Target, the Tudor-knot domain of Kluyveromyces lactis chromatin modification-related protein EAF3: KCLCYHGPLLYEAKVLRVYDEKNQTITSKDYKDVSIDDEKVEFDRPPEHMRQGQCYFVHYQGWKSSWDEWVGLDRIR

Starting design, an 84-residue minibinder: GMSLLERVIAFLPNLGIEEEGGVLIQKRPFKSDEERKRKMKAFKRFLKRELEGKDPELLERLERILEEKDDDPAAVLETIMENQ

Folding the sequences together gives this model.
């Protein structure tokens, strides 16, 4: 669990996916170290402009899954 | 008198959002969709009460933003801060 900024507000959040910038892989509860170039993966990848750093796909606790988004480390506390 | 921004911030504890160390944090996430819908309805009613008859153009803008941003209170705060 973590705290994540959404605008000026800090929310309790759960990290659903981790993008490892060094290896360019994504890890979730269902898979580990899957390359972002792997054609078999049918999910949202980090936006291209975020792939130069570590980032996290987060779910804001108590809010709809439509809020789920990739965030950089600068938004996590 | 309190500003609109100050009055909105004073409402935020009803959404489980409190100030700690100069930061506004939702320390008590909504426990269900039903609670979230009820609390956000109360927030929209509060905004209508505060702005209807005083700044109906801002009220309309905030209502549109809430619809577009899926009831995001952060978007309301950002809009009010831009207006200040």
């Amino acid at each position: 669990k973590c705290l994540c900024y959404h605008g000026p507000l800090l929310y309790e959040a759960k990290v659903l996916r981790v993008y490892d910038e060094k290896n360019q892989t994504i890890t979730s509860k269902d898979y580990k170290d899957v390359s972002i170039d792997d054609e078999k993966v049918e999910f949202d990848r980090p936006p291209e402009h975020m792939r130069q750093g570590q980032c996290y796909f987060v779910h804001y606790q108590g809010w709809k899954s439509s809020w789920d988004e990739w965030v950089g480390l600068d938004r996590i506390r | 008198g309190m500003s609109l921004l100050e009055r909105v911030i004073a409402f935020l504890p009803n959404l489980g959002i409190e100030e700690e160390g100069g930061v506004l944090i939702q320390k008590r996430p909504f426990k269900s969709d039903e609670e979230r819908k009820r609390k956000m309805k109360a927030f929209k009613r509060f905004l209508k009460r505060e702005l209807e008859g005083k700044d109906p153009e801002l009220l309309e803008r905030l209502e549109r933003i809430l619809e577009e941003k899926d009831d995001d209170p952060a978007a309301v705060l950002e809009t009010i801060m831009e207006n200040q």

The binder's second strand paired with the target strand at Leu10, and its fourth helix lay over target Pro8 and Leu9. Binder loops and the second helix reached the target stretch from Gln61 to Trp67, including Trp63 and Lys64. All structures were computed, and every binding change was a prediction from the modelled interface, not a measurement. Each variant was compared with the baseline, the best design up to that point.

## Variant 1: D72N

Binder Asp72, in a loop, hydrogen-bonded to target His6 and rested against Trp67. Taken alone, D72N was predicted to bind less tightly than the starting design. Asn72 kept both contacts, but among several shifts elsewhere, binder Asp70 lost its salt bridge to target Lys64. Negative charge in this loop may have suited the site.

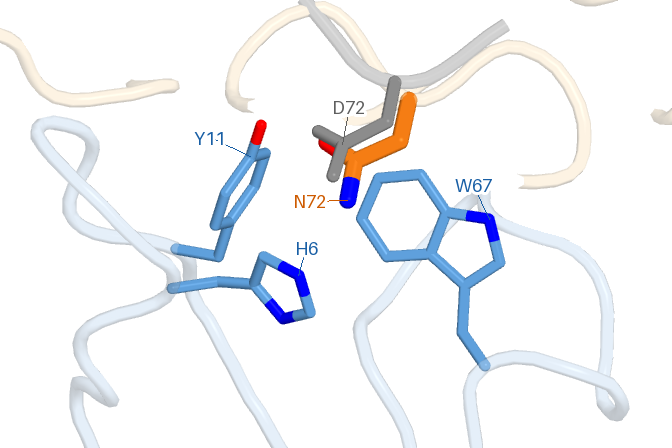
D72N beside target His6, Tyr11 and Trp67, with the old side chain gray, the new one orange and target residues blue. These views use one predicted model apiece and draw its polar contacts as dashes; the discussion ignores those that don't recur across predictions.

## Variant 2: P29R

Binder Pro29 sat in a loop against target Glu12 and Gln61. In the prediction, P29R left the binder holding far less tightly. The complex could not be modelled reliably. Proline's compact, rigid ring may have mattered more than any attraction between arginine and Glu12.

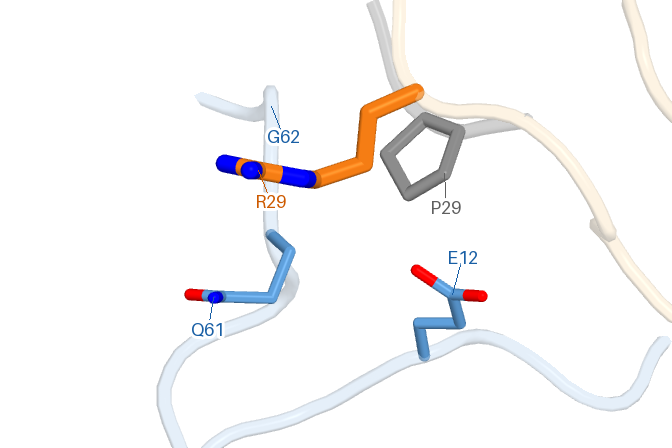
P29R with target Glu12, Gln61 and Gly62.

## Variant 3: A74S

Ala74, in the binder's fourth helix, touched target Pro8 and Leu9. Where A74S was made, predicted affinity climbed, and the variant became the baseline. Ser74 hydrogen-bonded to the target's His6 backbone and to Tyr11. Its hydroxyl probably satisfied polar groups that alanine could not, while adding little bulk.

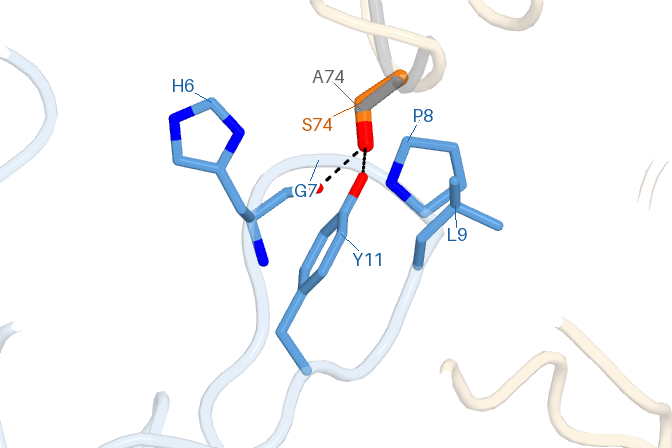
A74S among target His6, Gly7, Pro8, Leu9 and Tyr11.

## Variant 4: L24D

Leu24, in the binder's second strand, lay against target Leu9 and shared a backbone hydrogen bond with Leu10. The L24D variant's computed affinity decreased. Asp24 retained both contacts, so the likely cost was chemical: a carboxylate gives up favorable interactions with water when placed against a hydrophobic leucine.

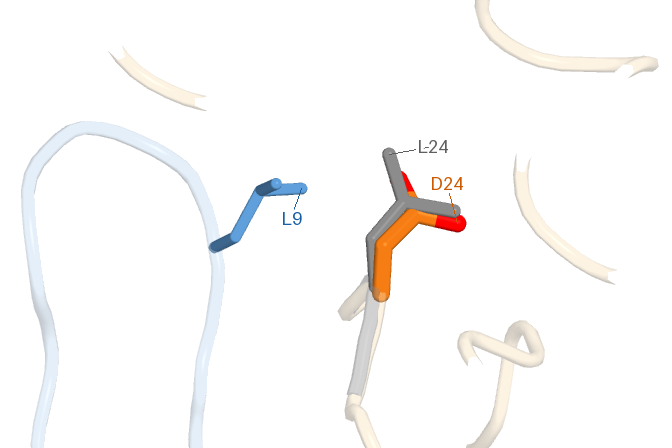
L24D next to target Leu9.

## Variant 5: Q26P

Binder Gln26, on the same strand, paired with the target's Leu10 backbone, touched Tyr11 and hydrogen-bonded to Trp63. The Q26P variant was predicted to bind far worse. No dependable binding arrangement emerged. Proline lacks both the backbone NH used in strand pairing and glutamine's side-chain amide, and either loss could have contributed.

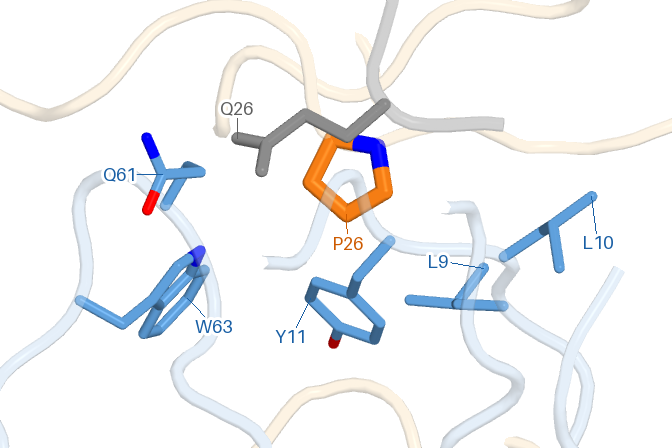
Q26P with target Leu9, Leu10, Tyr11, Gln61 and Trp63.

## Variant 6: D70E

Binder loop residue Asp70 formed a salt bridge with target Lys64 and a hydrogen bond with Ser66. For D70E, modelled binding was about steady, and the mutation was not kept. Glu70 held Ser66 and reached Trp67, but the salt bridge disappeared, as did the bond from binder Asp72 to target His6. Gains and losses may have cancelled.

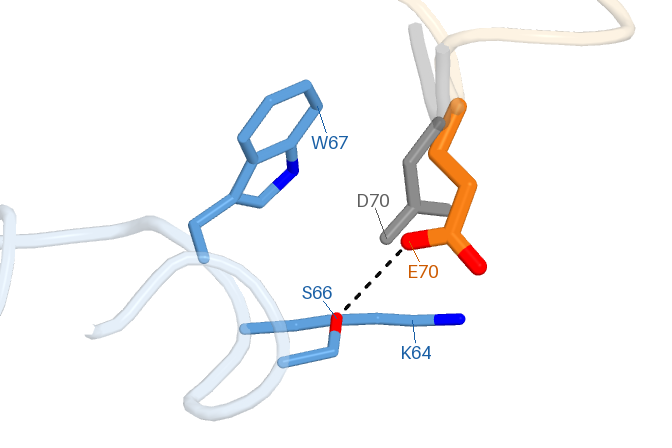
D70E near target Lys64, Ser66 and Trp67.

## Variant 7: E78S

Glu78, in the binder's fourth helix, leaned on target Pro8. On its own, E78S was expected to bind about as tightly as the baseline, which stayed unchanged. Ser78 only grazed Pro8, while binder Pro73 picked up target Leu9. Neither glutamate's length nor its charge seemed essential here.

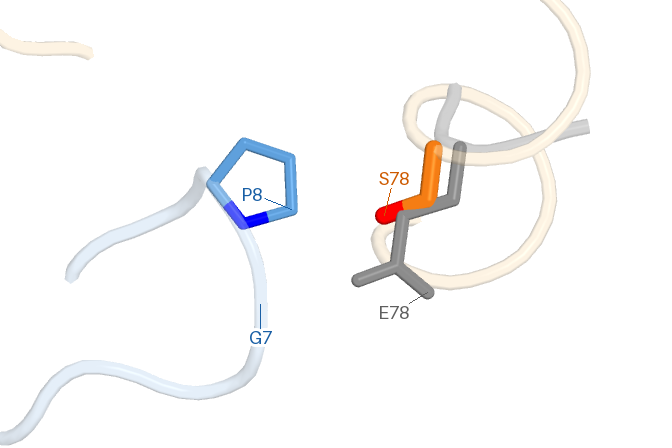
E78S beside target Gly7 and Pro8.

## Variant 8: Q26L

Leucine replaced binder Gln26, the strand residue contacting target Leu10, Tyr11 and Trp63. As modelled, Q26L left the binder attached much less tightly. Its placement on the target became uncertain. Leucine can still pair through its backbone, which pointed to glutamine's amide, and its bond to Trp63, as the important loss.

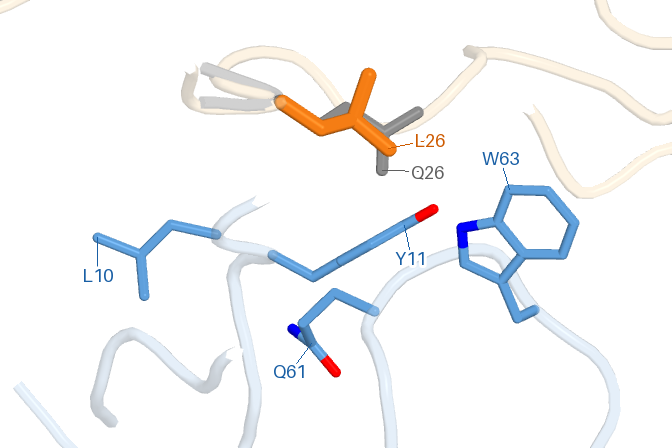
Q26L with target Leu10, Tyr11, Gln61 and Trp63.

## Variant 9: L12F

Leu12, in the binder's first helix, made only glancing contact with target Leu9. With L12F, predicted affinity climbed slightly, and the mutation joined A74S in the baseline. Phe12 remained just as peripheral. Binder Gln26 and Ser74 settled against target Trp63 and Pro8 respectively, binder Asp72 hydrogen-bonded to target Tyr11, and binder Met81 left Pro8. Any benefit was probably indirect, through the larger ring adjusting the binder's packing.

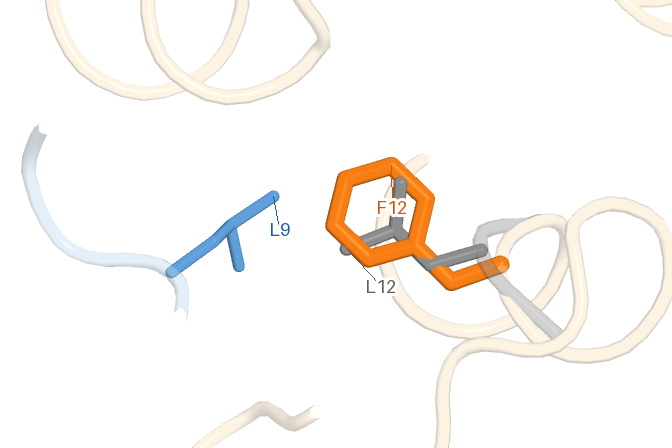
L12F near target Leu9.

## Variant 10: S74M

In this baseline, binder Ser74 hydrogen-bonded to the target backbone at His6 and Leu9 and nestled against Gly7 and Pro8. The S74M variant's predicted affinity decreased sharply. There was no trustworthy complex to inspect. Methionine lacks the hydroxyl and was probably too long for so close an approach.

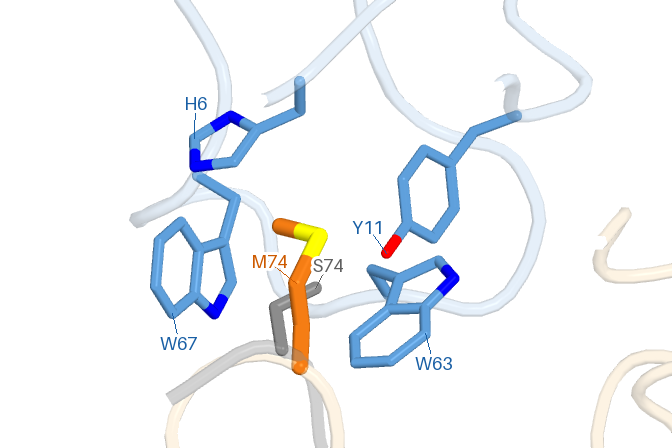
S74M with target His6, Tyr11, Trp63 and Trp67, the old binder superimposed on the new pose.

## Variant 11: S74Y

Tyrosine replaced the same binder serine, which faced target His6 through Leu9. The S74Y variant was computed to bind far worse. Its contacts could not be assigned with confidence. A hydroxyl alone was apparently insufficient: carried on a large ring, it probably could not occupy the spot serine reached.

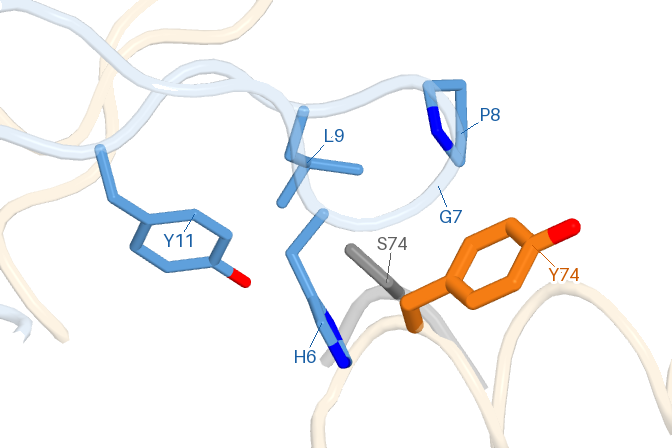
S74Y among target His6, Gly7, Pro8, Leu9 and Tyr11.

## Variant 12: K27E

Binder Lys27, in the loop after the second strand, only brushed target Glu12. For K27E, predicted binding was much lower. The model found no convincing way to seat the binder. Reversing the charge may have turned attraction to Glu12 into repulsion, though so faint a contact did not explain the size of the drop.

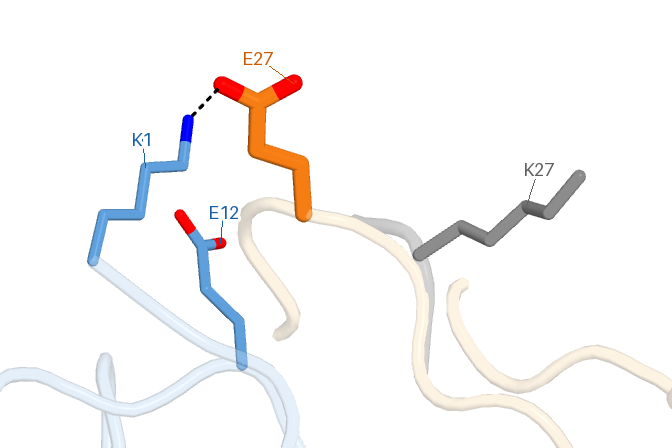
K27E with target Lys1 and Glu12.

## Variant 13: P73V

Pro73, at the start of the binder's fourth helix, touched target Trp63. Where P73V was made, computed affinity rose, and the mutation was carried forward with L12F and A74S. Val73 contacted target Leu9 instead. Binder Phe30, Asp70 and Ser74 gained contact with target Gly62, Lys64 and His6 respectively. Binder Asp72 lost its hydrogen bonds to target His6 and Tyr11, and binder Gln26 lay less closely against Trp63. The branched hydrophobic side chain may have suited Leu9 and helped reseat the helix.

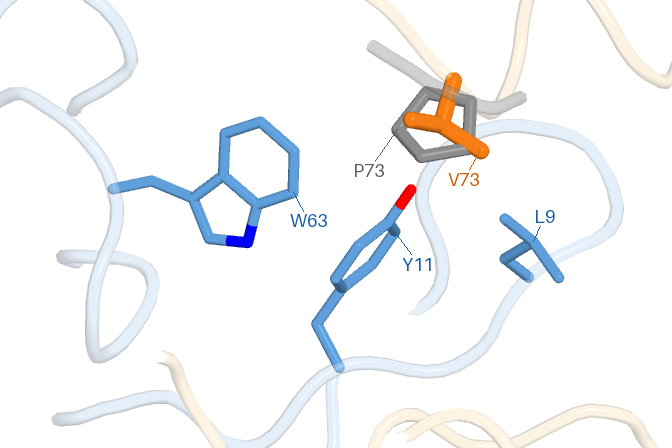
P73V beside target Leu9, Tyr11 and Trp63.

## Variant 14: S74M with Val73

Binder Ser74 now lay against target His6, hydrogen-bonding to its backbone and to Tyr11. Added to this baseline, S74M was predicted to bind far less tightly. The bound arrangement was again unresolved, suggesting that the neighboring valine had not made room for methionine or compensated for the missing hydroxyl.

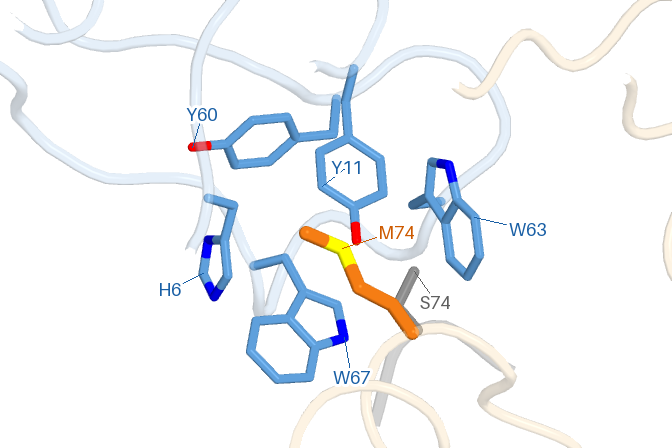
S74M with target His6, Tyr11, Tyr60, Trp63 and Trp67, the old binder overlaid on the new pose.

## Variant 15: Q26I

Binder Gln26 still linked target Leu10, Tyr11 and Trp63. By prediction, Q26I left the binder gripping far less tightly. No reliable interface was obtained. Isoleucine generally favors strands, but like proline and leucine it has no side-chain group to hydrogen-bond with Trp63, a plausible common cause.

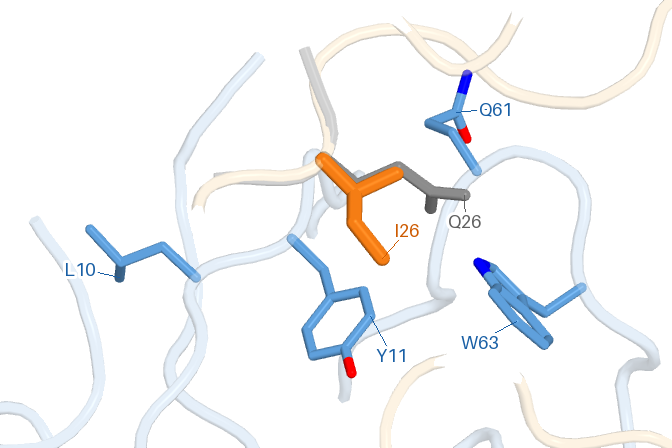
Q26I with target Leu10, Tyr11, Gln61 and Trp63.

## Variant 16: K27H

Histidine replaced binder Lys27, the loop residue just within reach of target Glu12. The K27H variant was modelled as binding much worse. The binder's position was poorly defined. Histidine is mostly neutral, so repulsion could not explain both mutations here. Loss of lysine's positive charge or flexible chain fitted better, although the contacts left the cause open.

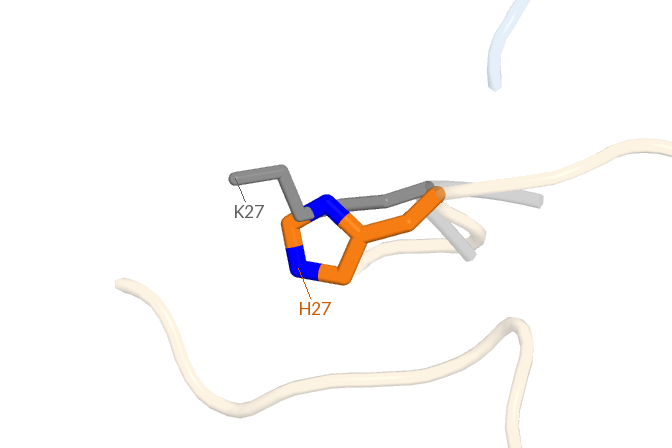
K27H, with no target residue near enough to be drawn.

## Variant 17: V23Y

Val23, in the binder's second strand, rested on target Leu10. For V23Y, predicted binding was lower, and valine was retained. Tyr23 kept Leu10 and added target Tyr5, while binder Ile25 reached target Leu3. These extra contacts did not explain the decline; compact valine may simply have fitted the paired strands better.

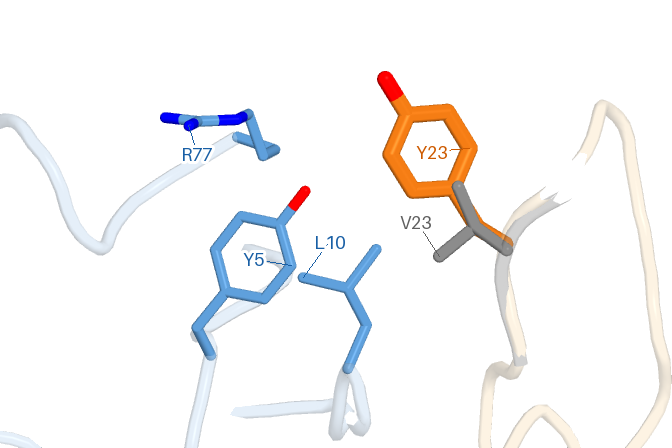
V23Y near target Tyr5, Leu10 and Arg77.

## The resulting design

The best design combined L12F, P73V and A74S: GMSLLERVIAFFPNLGIEEEGGVLIQKRPFKSDEERKRKMKAFKRFLKRELEGKDPELLERLERILEEKDDDVSAVLETIMENQ

It was predicted to bind far better than the starting design, with moderate confidence in the modelled interface.

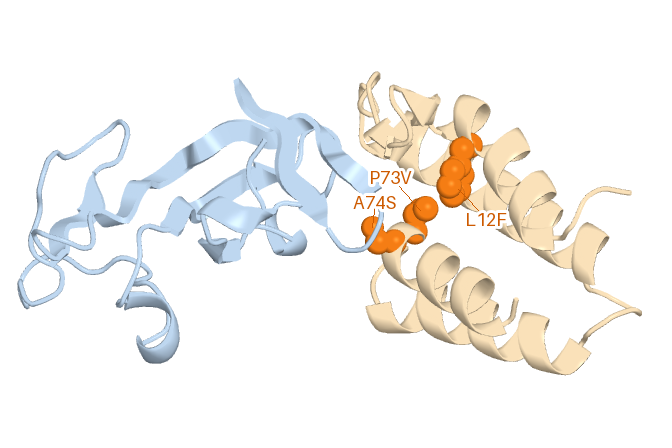
The whole final complex, with the target pale blue, the binder pale orange and the side chains changed by L12F, P73V and A74S as orange spheres.

The predictions favored a binder strand paired at target Leu10, with hydrophobic Val23, Leu24 and Ile25 covering target Leu9 and Leu10, and the amide of binder Gln26 reaching target Trp63. In the binder's fourth helix, they preferred valine at 73 against target Leu9 and a small hydroxyl side chain at 74 beside target His6 and Tyr11. In the binder's loops, they favored Lys27, Pro29 and Asp72. Binder position 70 accepted either acidic residue, 78 tolerated serine, and phenylalanine at 12 helped slightly.

The binder changes most strongly disfavored were bulk at 74, nonpolar replacements for Gln26, glutamate or histidine at 27, and arginine at 29. Aspartate at 24, tyrosine at 23 and asparagine at 72 carried smaller but clear predicted costs, even though each kept its position's original contacts.